# A minibinder against a Methylobacterium GIY-YIG domain-containing protein

The starting design, an 88-residue minibinder, rests helices 3 and 4 against the target, a GIY-YIG domain-containing protein from Methylobacterium, and pairs its C-terminal strand with a target strand.

Target: MAGSIVYTIWNRAGAFVYVGMAGRSTSTSTKSKGPLGRLESHANGRRSGDQFNVYVCDRFVLPRVHNRIAQIAEGTLSLDRLTREFIRTELGFRFLAVPSPAEAFLIERRLQRGEWGAGQPILNPLPPPAAASRTVDL

Starting design: MSKKEVFEIFEKNLSKKERKFLKKFRKLVKGYKLTPSEKFIAYQVAIAYYSSKKGKKDYKEALKEALRLVKEERKLKKKGINVEAPLI

Structure prediction before any mutation:
């Protein structure tokens, strides 16, 4: 695809959890996956090499299983598998095609600042440039 | 935000040339069995393609790119990934 995507991730309550983009200015990673490949990577739940999965595990999975640490330590309960199950049962993905990575980056940053009316994403907010920026959309 | 509200915002932000391109592109999409959500994906991809090519009116290539993304979305859904209505 000639352009990029911006994607957002939402929970069952309709809360804005995360925003990201796919589409690169470099050619080294364009060979293998289409623009939705990052969504698949996020949905696999592997914390290694995917910061989103680290965030999901830390904020949403660990609080639910903190009293099962012995099972995690001995390997009979996998945090990556629990993270994958959480994502696939409790989160949903939306995306928008945009003409270029530069536009995707600008939109991603606006969404991280809460400039789209849904508030800031829970997992990857950016500080707003001013408190009033949260009231501009809708 | 409903799918209708998202699509209305999408259309509102199109230039006259983009609306013309989209109008003809929609006729090509009618020949395919796509859900309303998949049609919206296709329309977004077509406009993104048109813009990335500086307004070149290559309807067949835009359709090809749009169908590729629809097929990718279908693949994700088959794997149990919850893909919802497009953001905009």
């Amino acid at each position: 695809m000639a352009g990029s995507i911006v994607y957002t991730i939402w929970n069952r309550a309709g809360a804005f959890v995360y925003v990201g983009m796919a589409g690169r200015s470099t050619s080294t990673s364009t060979k293998s996956k289409g623009p939705l490949g990052r969504l698949e990577s996020h949905a696999n739940g592997r914390r290694s090499g995917d910061q989103f999965n680290v965030y999901v595990c830390d904020r949403f999975v660990l609080p639910r299983v903190h009293n099962r640490i012995a099972q995690i330590a001995e390997g009979t309960l996998s945090l990556d598998r629990l993270t994958r199950e959480f994502i696939r049962t409790e989160l949903g993905f939306r995306f928008l095609a945009v003409p270029s990575p530069a536009e995707a980056f600008l939109i991603e940053r606006r969404l991280q600042r809460g400039e789209w009316g849904a508030g800031q994403p829970i997992l990857n907010p950016l500080p707003p440039p001013a408190a009033a920026s949260r009231t501009v959309d809708l | 935000m409903s799918k209708k509200e998202v699509f209305e915002i999408f259309e509102k932000n199109l230039s006259k040339k983009e609306r013309k391109f989209l109008k003809k592109f929609r006729k090509l999409v009618k020949g395919y069995k796509l859900t309303p959500s998949e049609k919206f994906i296709a329309y977004q991809v077509a406009i993104a393609y048109y813009s990335s090519k500086k307004g070149k009116k290559d309807y067949k290539e835009a359709l090809k790119e749009a169908l590729r993304l629809v097929k990718e979305e279908r693949k994700l859904k088959k794997k149990g990934i919850n893909v919802e209505a497009p953001l905009i």

All structures and binding effects here are computed, not measured. Each candidate makes substitutions in the baseline, the best binder so far, and is compared with it.

## The strand and its approach

Q: Do V45A and P86L strengthen predicted binding?

A: Yes, and they enter the baseline. In helix 3, A45 gives up target M1 and grazes A97. Strand residue L86 only brushes the target, but nearby binder E84 gains a backbone hydrogen bond to target F95. Better strand pairing may explain the gain.

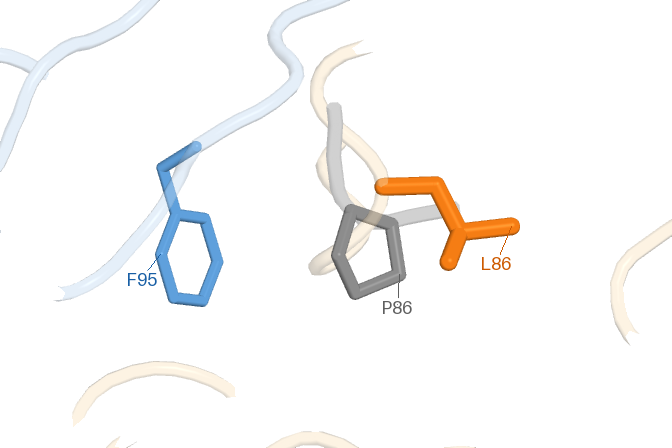
P86L beside target F95, with the old side chain gray, the new one orange and target residues blue. Each close-up shows one of several predicted models, with close polar atoms joined by dashes; only those that persist from model to model count as bonds in the text.

Q: What is the expected outcome of E72D, I81T and E84D?

A: Probably diminished binding. D72 keeps its helix 4 contacts, but loop residue T81 loses target R88, and D84 loses its packing and salt bridge with target R94. Either shortened side chain could be responsible.

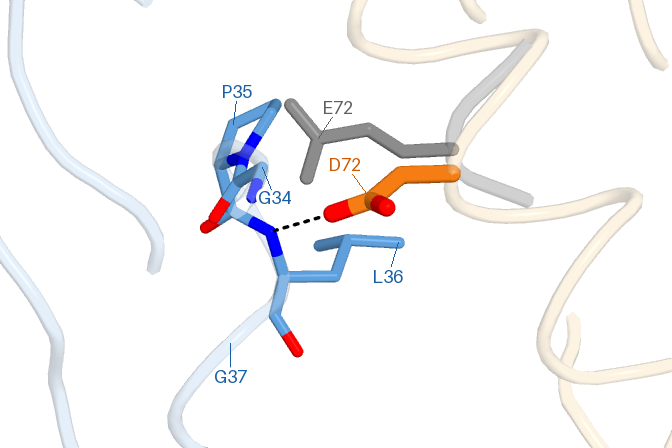
E72D beside target G34, P35, L36 and G37.

Q: Is complex formation predicted to be favoured or disfavoured by I81Q and N82Q?

A: Strongly disfavoured, with no reliable binding arrangement. In the baseline, I81 nestles against target A43, R88 and F93, while N82 hydrogen-bonds to the target backbone. A polar glutamine plausibly suits the I81 site poorly, though the substitutions are not tested separately.

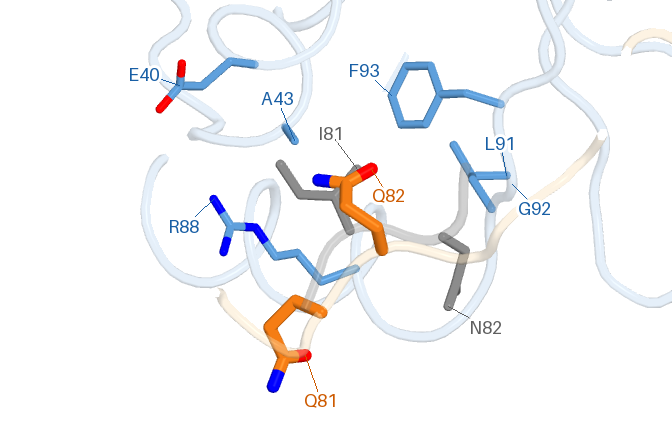
I81Q and N82Q laid onto the earlier pose, near target A43, R88, L91 and F93.

Q: Do Q44S, E72N, L76K and L86Y strengthen predicted binding?

A: No, it gets far weaker, and the binder cannot be placed with confidence. Q44 in helix 3 normally contacts target L96 and A97, and L76 in helix 4 covers target L36, L39 and E40. Putting a charge against those leucines is one possible cause.

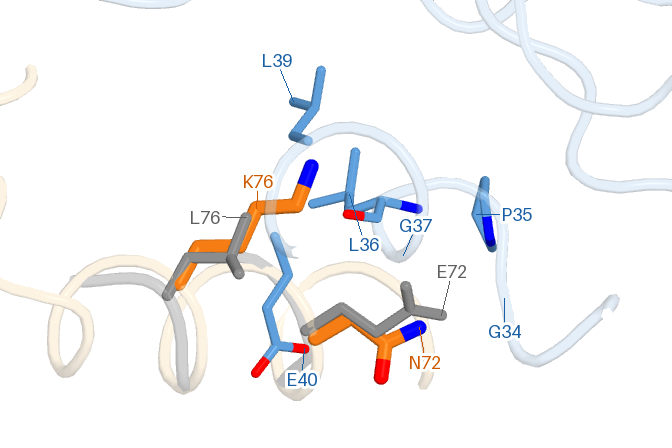
L76K and E72N laid onto the earlier pose, near target P35, L36, L39 and E40.

Q: What is the expected outcome of V29I, E61K, E84L and A85I?

A: Probably much diminished binding. Binder positions 29 and 61 lie outside the interface. L84 reaches target W10 and G92 but loses the R94 salt bridge and F95 backbone bond, while I85 no longer rests on target F95. The strand pairing appears disturbed.

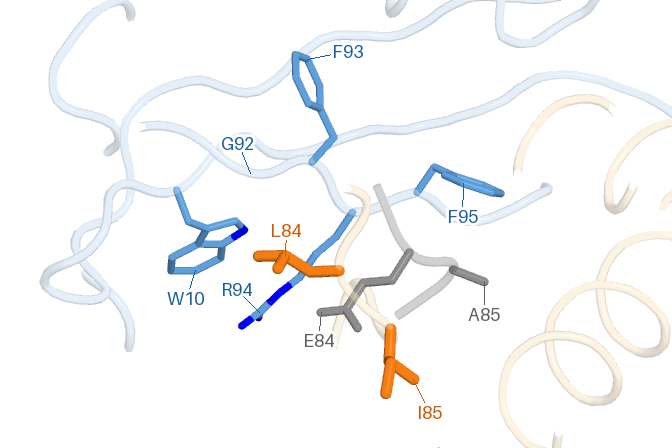
E84L and A85I beside target W10, G92, F93, R94 and F95.

Q: Is complex formation predicted to be favoured or disfavoured by N82K and L87A?

A: Neither, so the baseline stands. K82 loses a hydrogen bond to target L91 but keeps those to R88 and F93. A87 lets go of target T8 and L96, and binder I88 takes over L96, perhaps compensating.

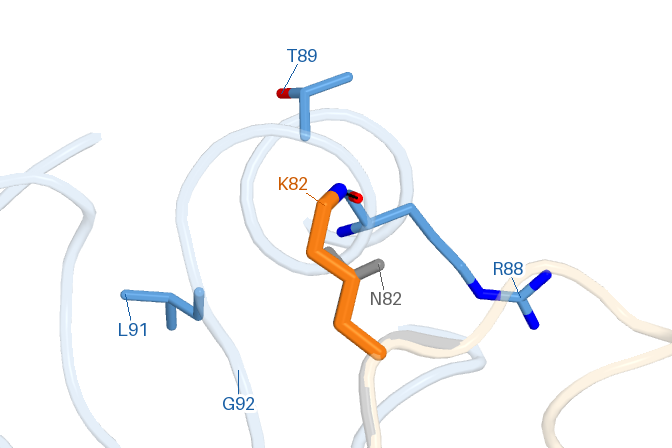
N82K beside target R88, T89, L91 and G92.

## Helix faces and the neighbouring strand

Q: Do L69Y and E73Y strengthen predicted binding?

A: Yes, and both are carried forward. In helix 4, Y69 keeps target P35 and L36 and trades F95 for I5 and A97. Y73 leaves target F95 and just grazes L36. The ring at 69, spanning a broad nonpolar patch, looks the likelier contributor.

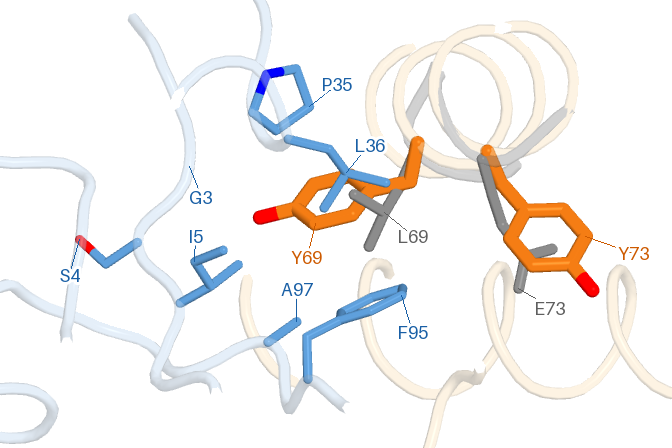
L69Y and E73Y beside target I5, P35, L36, F95 and A97.

Q: What is the expected outcome of K54G and I88L?

A: Probably unchanged binding. Binder loop position 54 makes no lasting contact. At the binder's tip, L88 turns glancing contacts into packing on target W116 and a backbone bond to R94, without evident benefit.

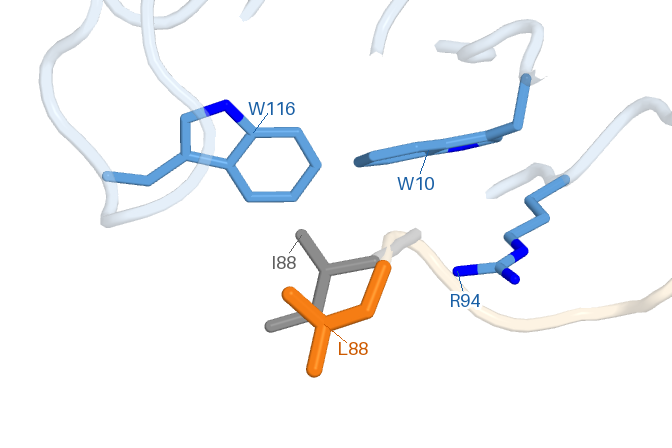
I88L beside target W10, R94 and W116.

Q: Is complex formation predicted to be favoured or disfavoured by Y69F and L86P?

A: Neither. F69 covers the same patch plus target G3 and F95, suggesting the hydroxyl is dispensable here. P86, lacking an amide hydrogen, loses the backbone bond that L86 now makes to target F95. Opposing effects could be cancelling.

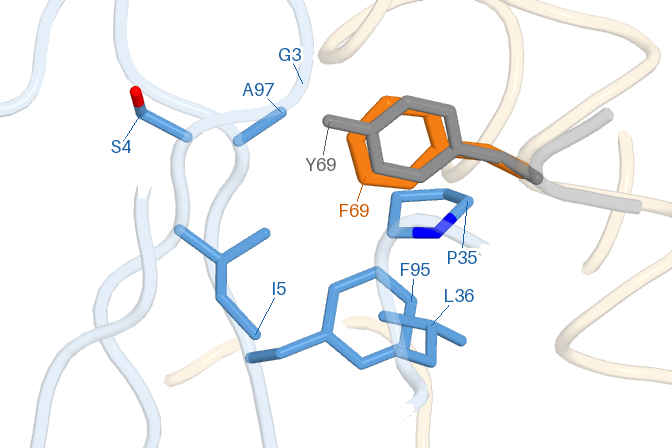
Y69F beside target G3, I5, P35, L36, F95 and A97.

Q: Do A48G and L86M strengthen predicted binding?

A: No, it gets weaker. M86 preserves the leucine's contacts, but G48 loses target A97 and V98, and binder S52 slips off target P99. The missing methyl group, along with glycine's tendency to loosen helices, is the likelier cause.

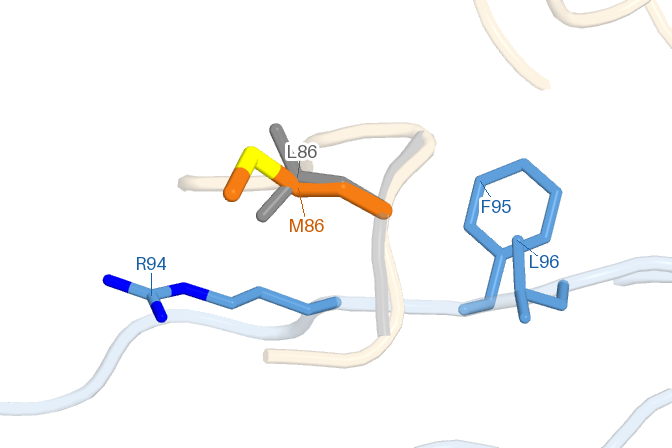
L86M beside target R94, F95 and L96.

Q: What is the expected outcome of E72D and E84I?

A: Probably unchanged binding. D72 avoids the glutamate's close approach to like-charged target E40 and hydrogen-bonds to the L36 backbone. I84 keeps both backbone bonds to target F93 and F95, so this position seems able to do without a charge.

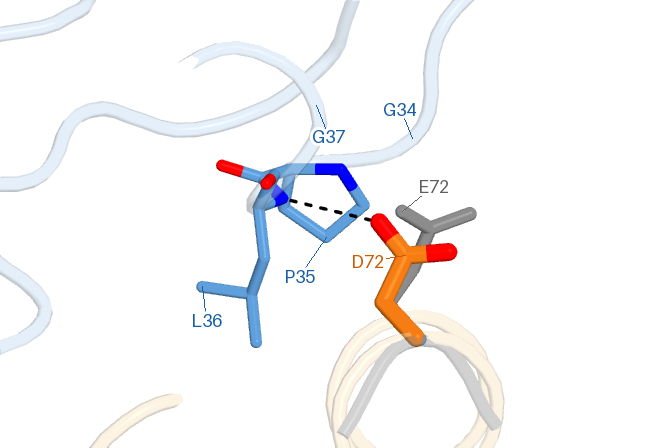
E72D beside target G34, P35, L36 and G37.

Q: Is complex formation predicted to be favoured or disfavoured by K3I, E72G, A85P and I88L?

A: Favoured, and all four join the baseline. Binder I3 stays outside the interface, and P85 only skims the target strand. G72 sheds packing but removes the acid near target E40, while L88 settles against target L96, L111 and W116. Binder Y69 also gains a hydrogen bond to the target S4 backbone. Relieved repulsion and new packing elsewhere may both contribute.

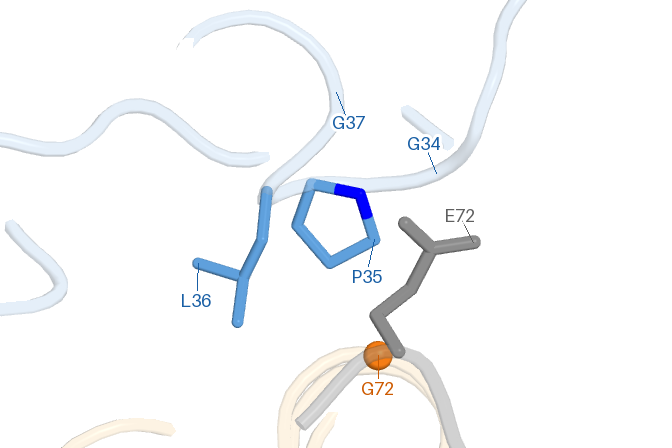
E72G beside target G34, P35, L36 and G37.

## The strand's surroundings and helix 4

Q: Do R68V, V83M, E84W and P85I strengthen predicted binding?

A: No, it gets weaker. V68 and M83 keep their target partners, and I85 makes little contact. W84 reaches toward target W10 and G92 but loses the F95 backbone bond, echoing the candidate with E84L and A85I. Extra side-chain contact apparently does not replace strand pairing.

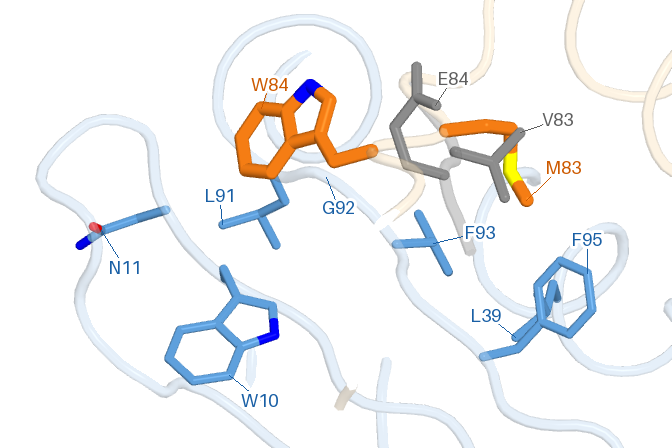
E84W and V83M beside target W10, N11, L91, G92, F93 and F95.

Q: What is the expected outcome of V6E, R26K and L88I?

A: Probably improved binding, so this becomes the baseline. In helix 1, previously uninvolved position 6 now forms a salt bridge with target R94, a plausible source of the gain. Binder K26 remains outside the interface, and I88 keeps target L96 while releasing L111 and W116.

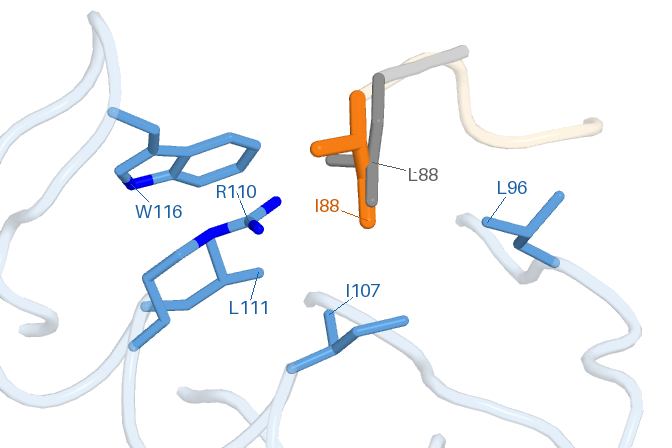
L88I beside target L96, I107, R110, L111 and W116.

Q: Is complex formation predicted to be favoured or disfavoured by L76Q and L86D?

A: Strongly disfavoured. Q76 keeps target L36 but loses L39 and E40. D86 retains its backbone bond and gains a salt bridge to target R94, yet abandons the leucine's packing on T8, R94, F95 and L96. Both sites seem to prefer nonpolar side chains.

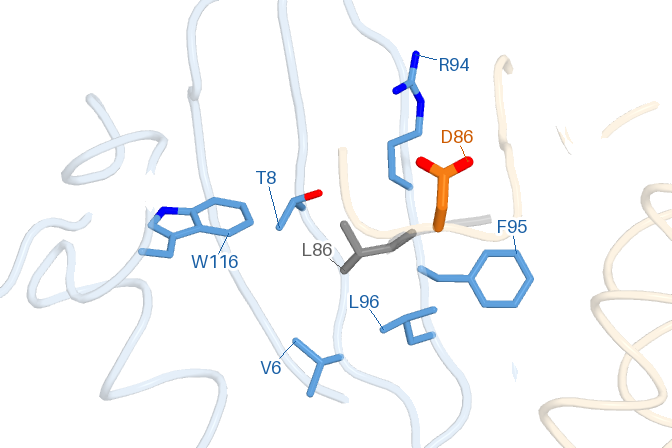
L86D beside target T8, R94, F95 and L96.

Q: Do Y32F, Y69F, E84L and L86H strengthen predicted binding?

A: No, it gets weaker. Binder F32 lies away from the target, and L84 keeps both backbone bonds this time. F69 cannot make the hydrogen bond to target S4, and H86 loses the leucine's packing along the target strand. Either loss could matter.

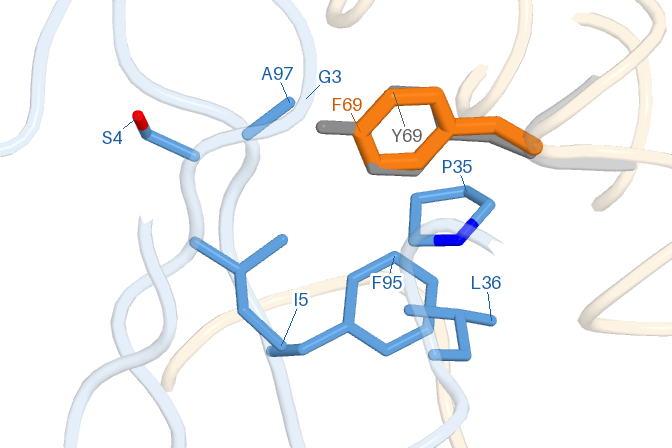
Y69F beside target S4, I5, P35, L36, F95 and A97.

Q: What is the expected outcome of E65D, K75F and L76M?

A: Probably unchanged binding. In helix 4, D65 loses target A2 and G3, and F75 exchanges a salt bridge with target E40 for packing. M76 keeps all the leucine's partners, consistent with this site accepting another flexible hydrophobic side chain.

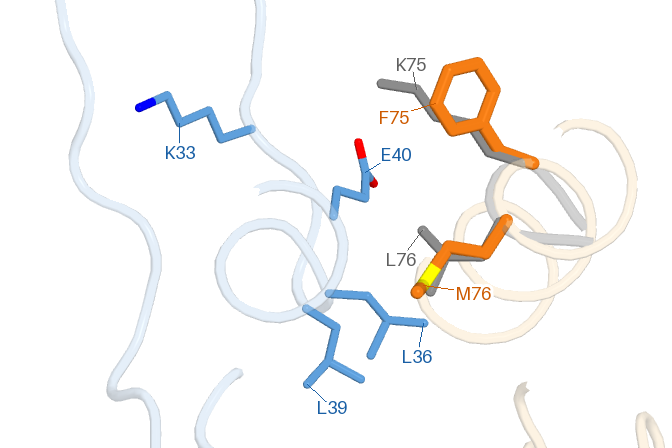
L76M and K75F beside target K33, L36, L39 and E40.

## What this target wants

The best design is the baseline set by V6E, R26K and L88I, predicted to bind far better than the start.

Its sequence: MSIKEEFEIFEKNLSKKERKFLKKFKKLVKGYKLTPSEKFIAYQAAIAYYSSKKGKKDYKEALKEALRYVKGYRKLKKKGINVEPLLI

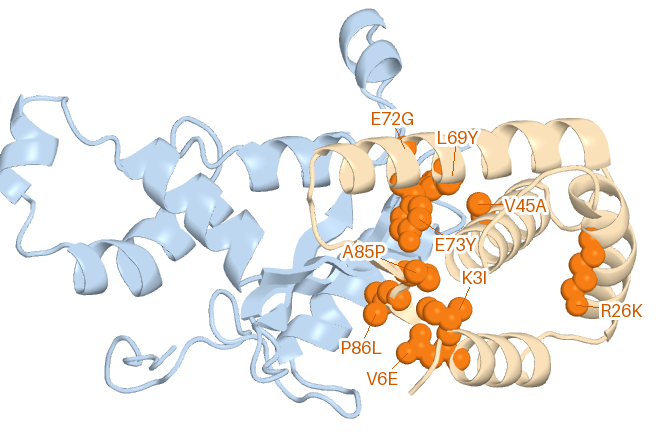
The final complex, with the target pale blue, the binder pale orange and side chains that differ from the start as orange spheres.

These preferences are inferred, since every candidate combines substitutions. The predictions favour a binder whose residues 82–86 pair backbone to backbone with target F93 and F95. Keeping that pairing seems more important than the side chain at 84.

Around the strand, they favour nonpolar packing by the binder: an aromatic ring at 69 against target I5, P35, L36 and A97; leucine or methionine at 76 against target L36 and L39; isoleucine at 81 against target A43 and F93; leucine at 86 across the target strand; and alanine at 48 against target A97 and V98. At the margins, the best design sets E6 against target R94, and K75 and K79 against target E40, with no acid at 72.

The predictions argue against polar or charged replacements at binder positions 76, 81 and 86, glycine at 48, and bulky combinations at 84 and 85 that break the backbone bond to target F95.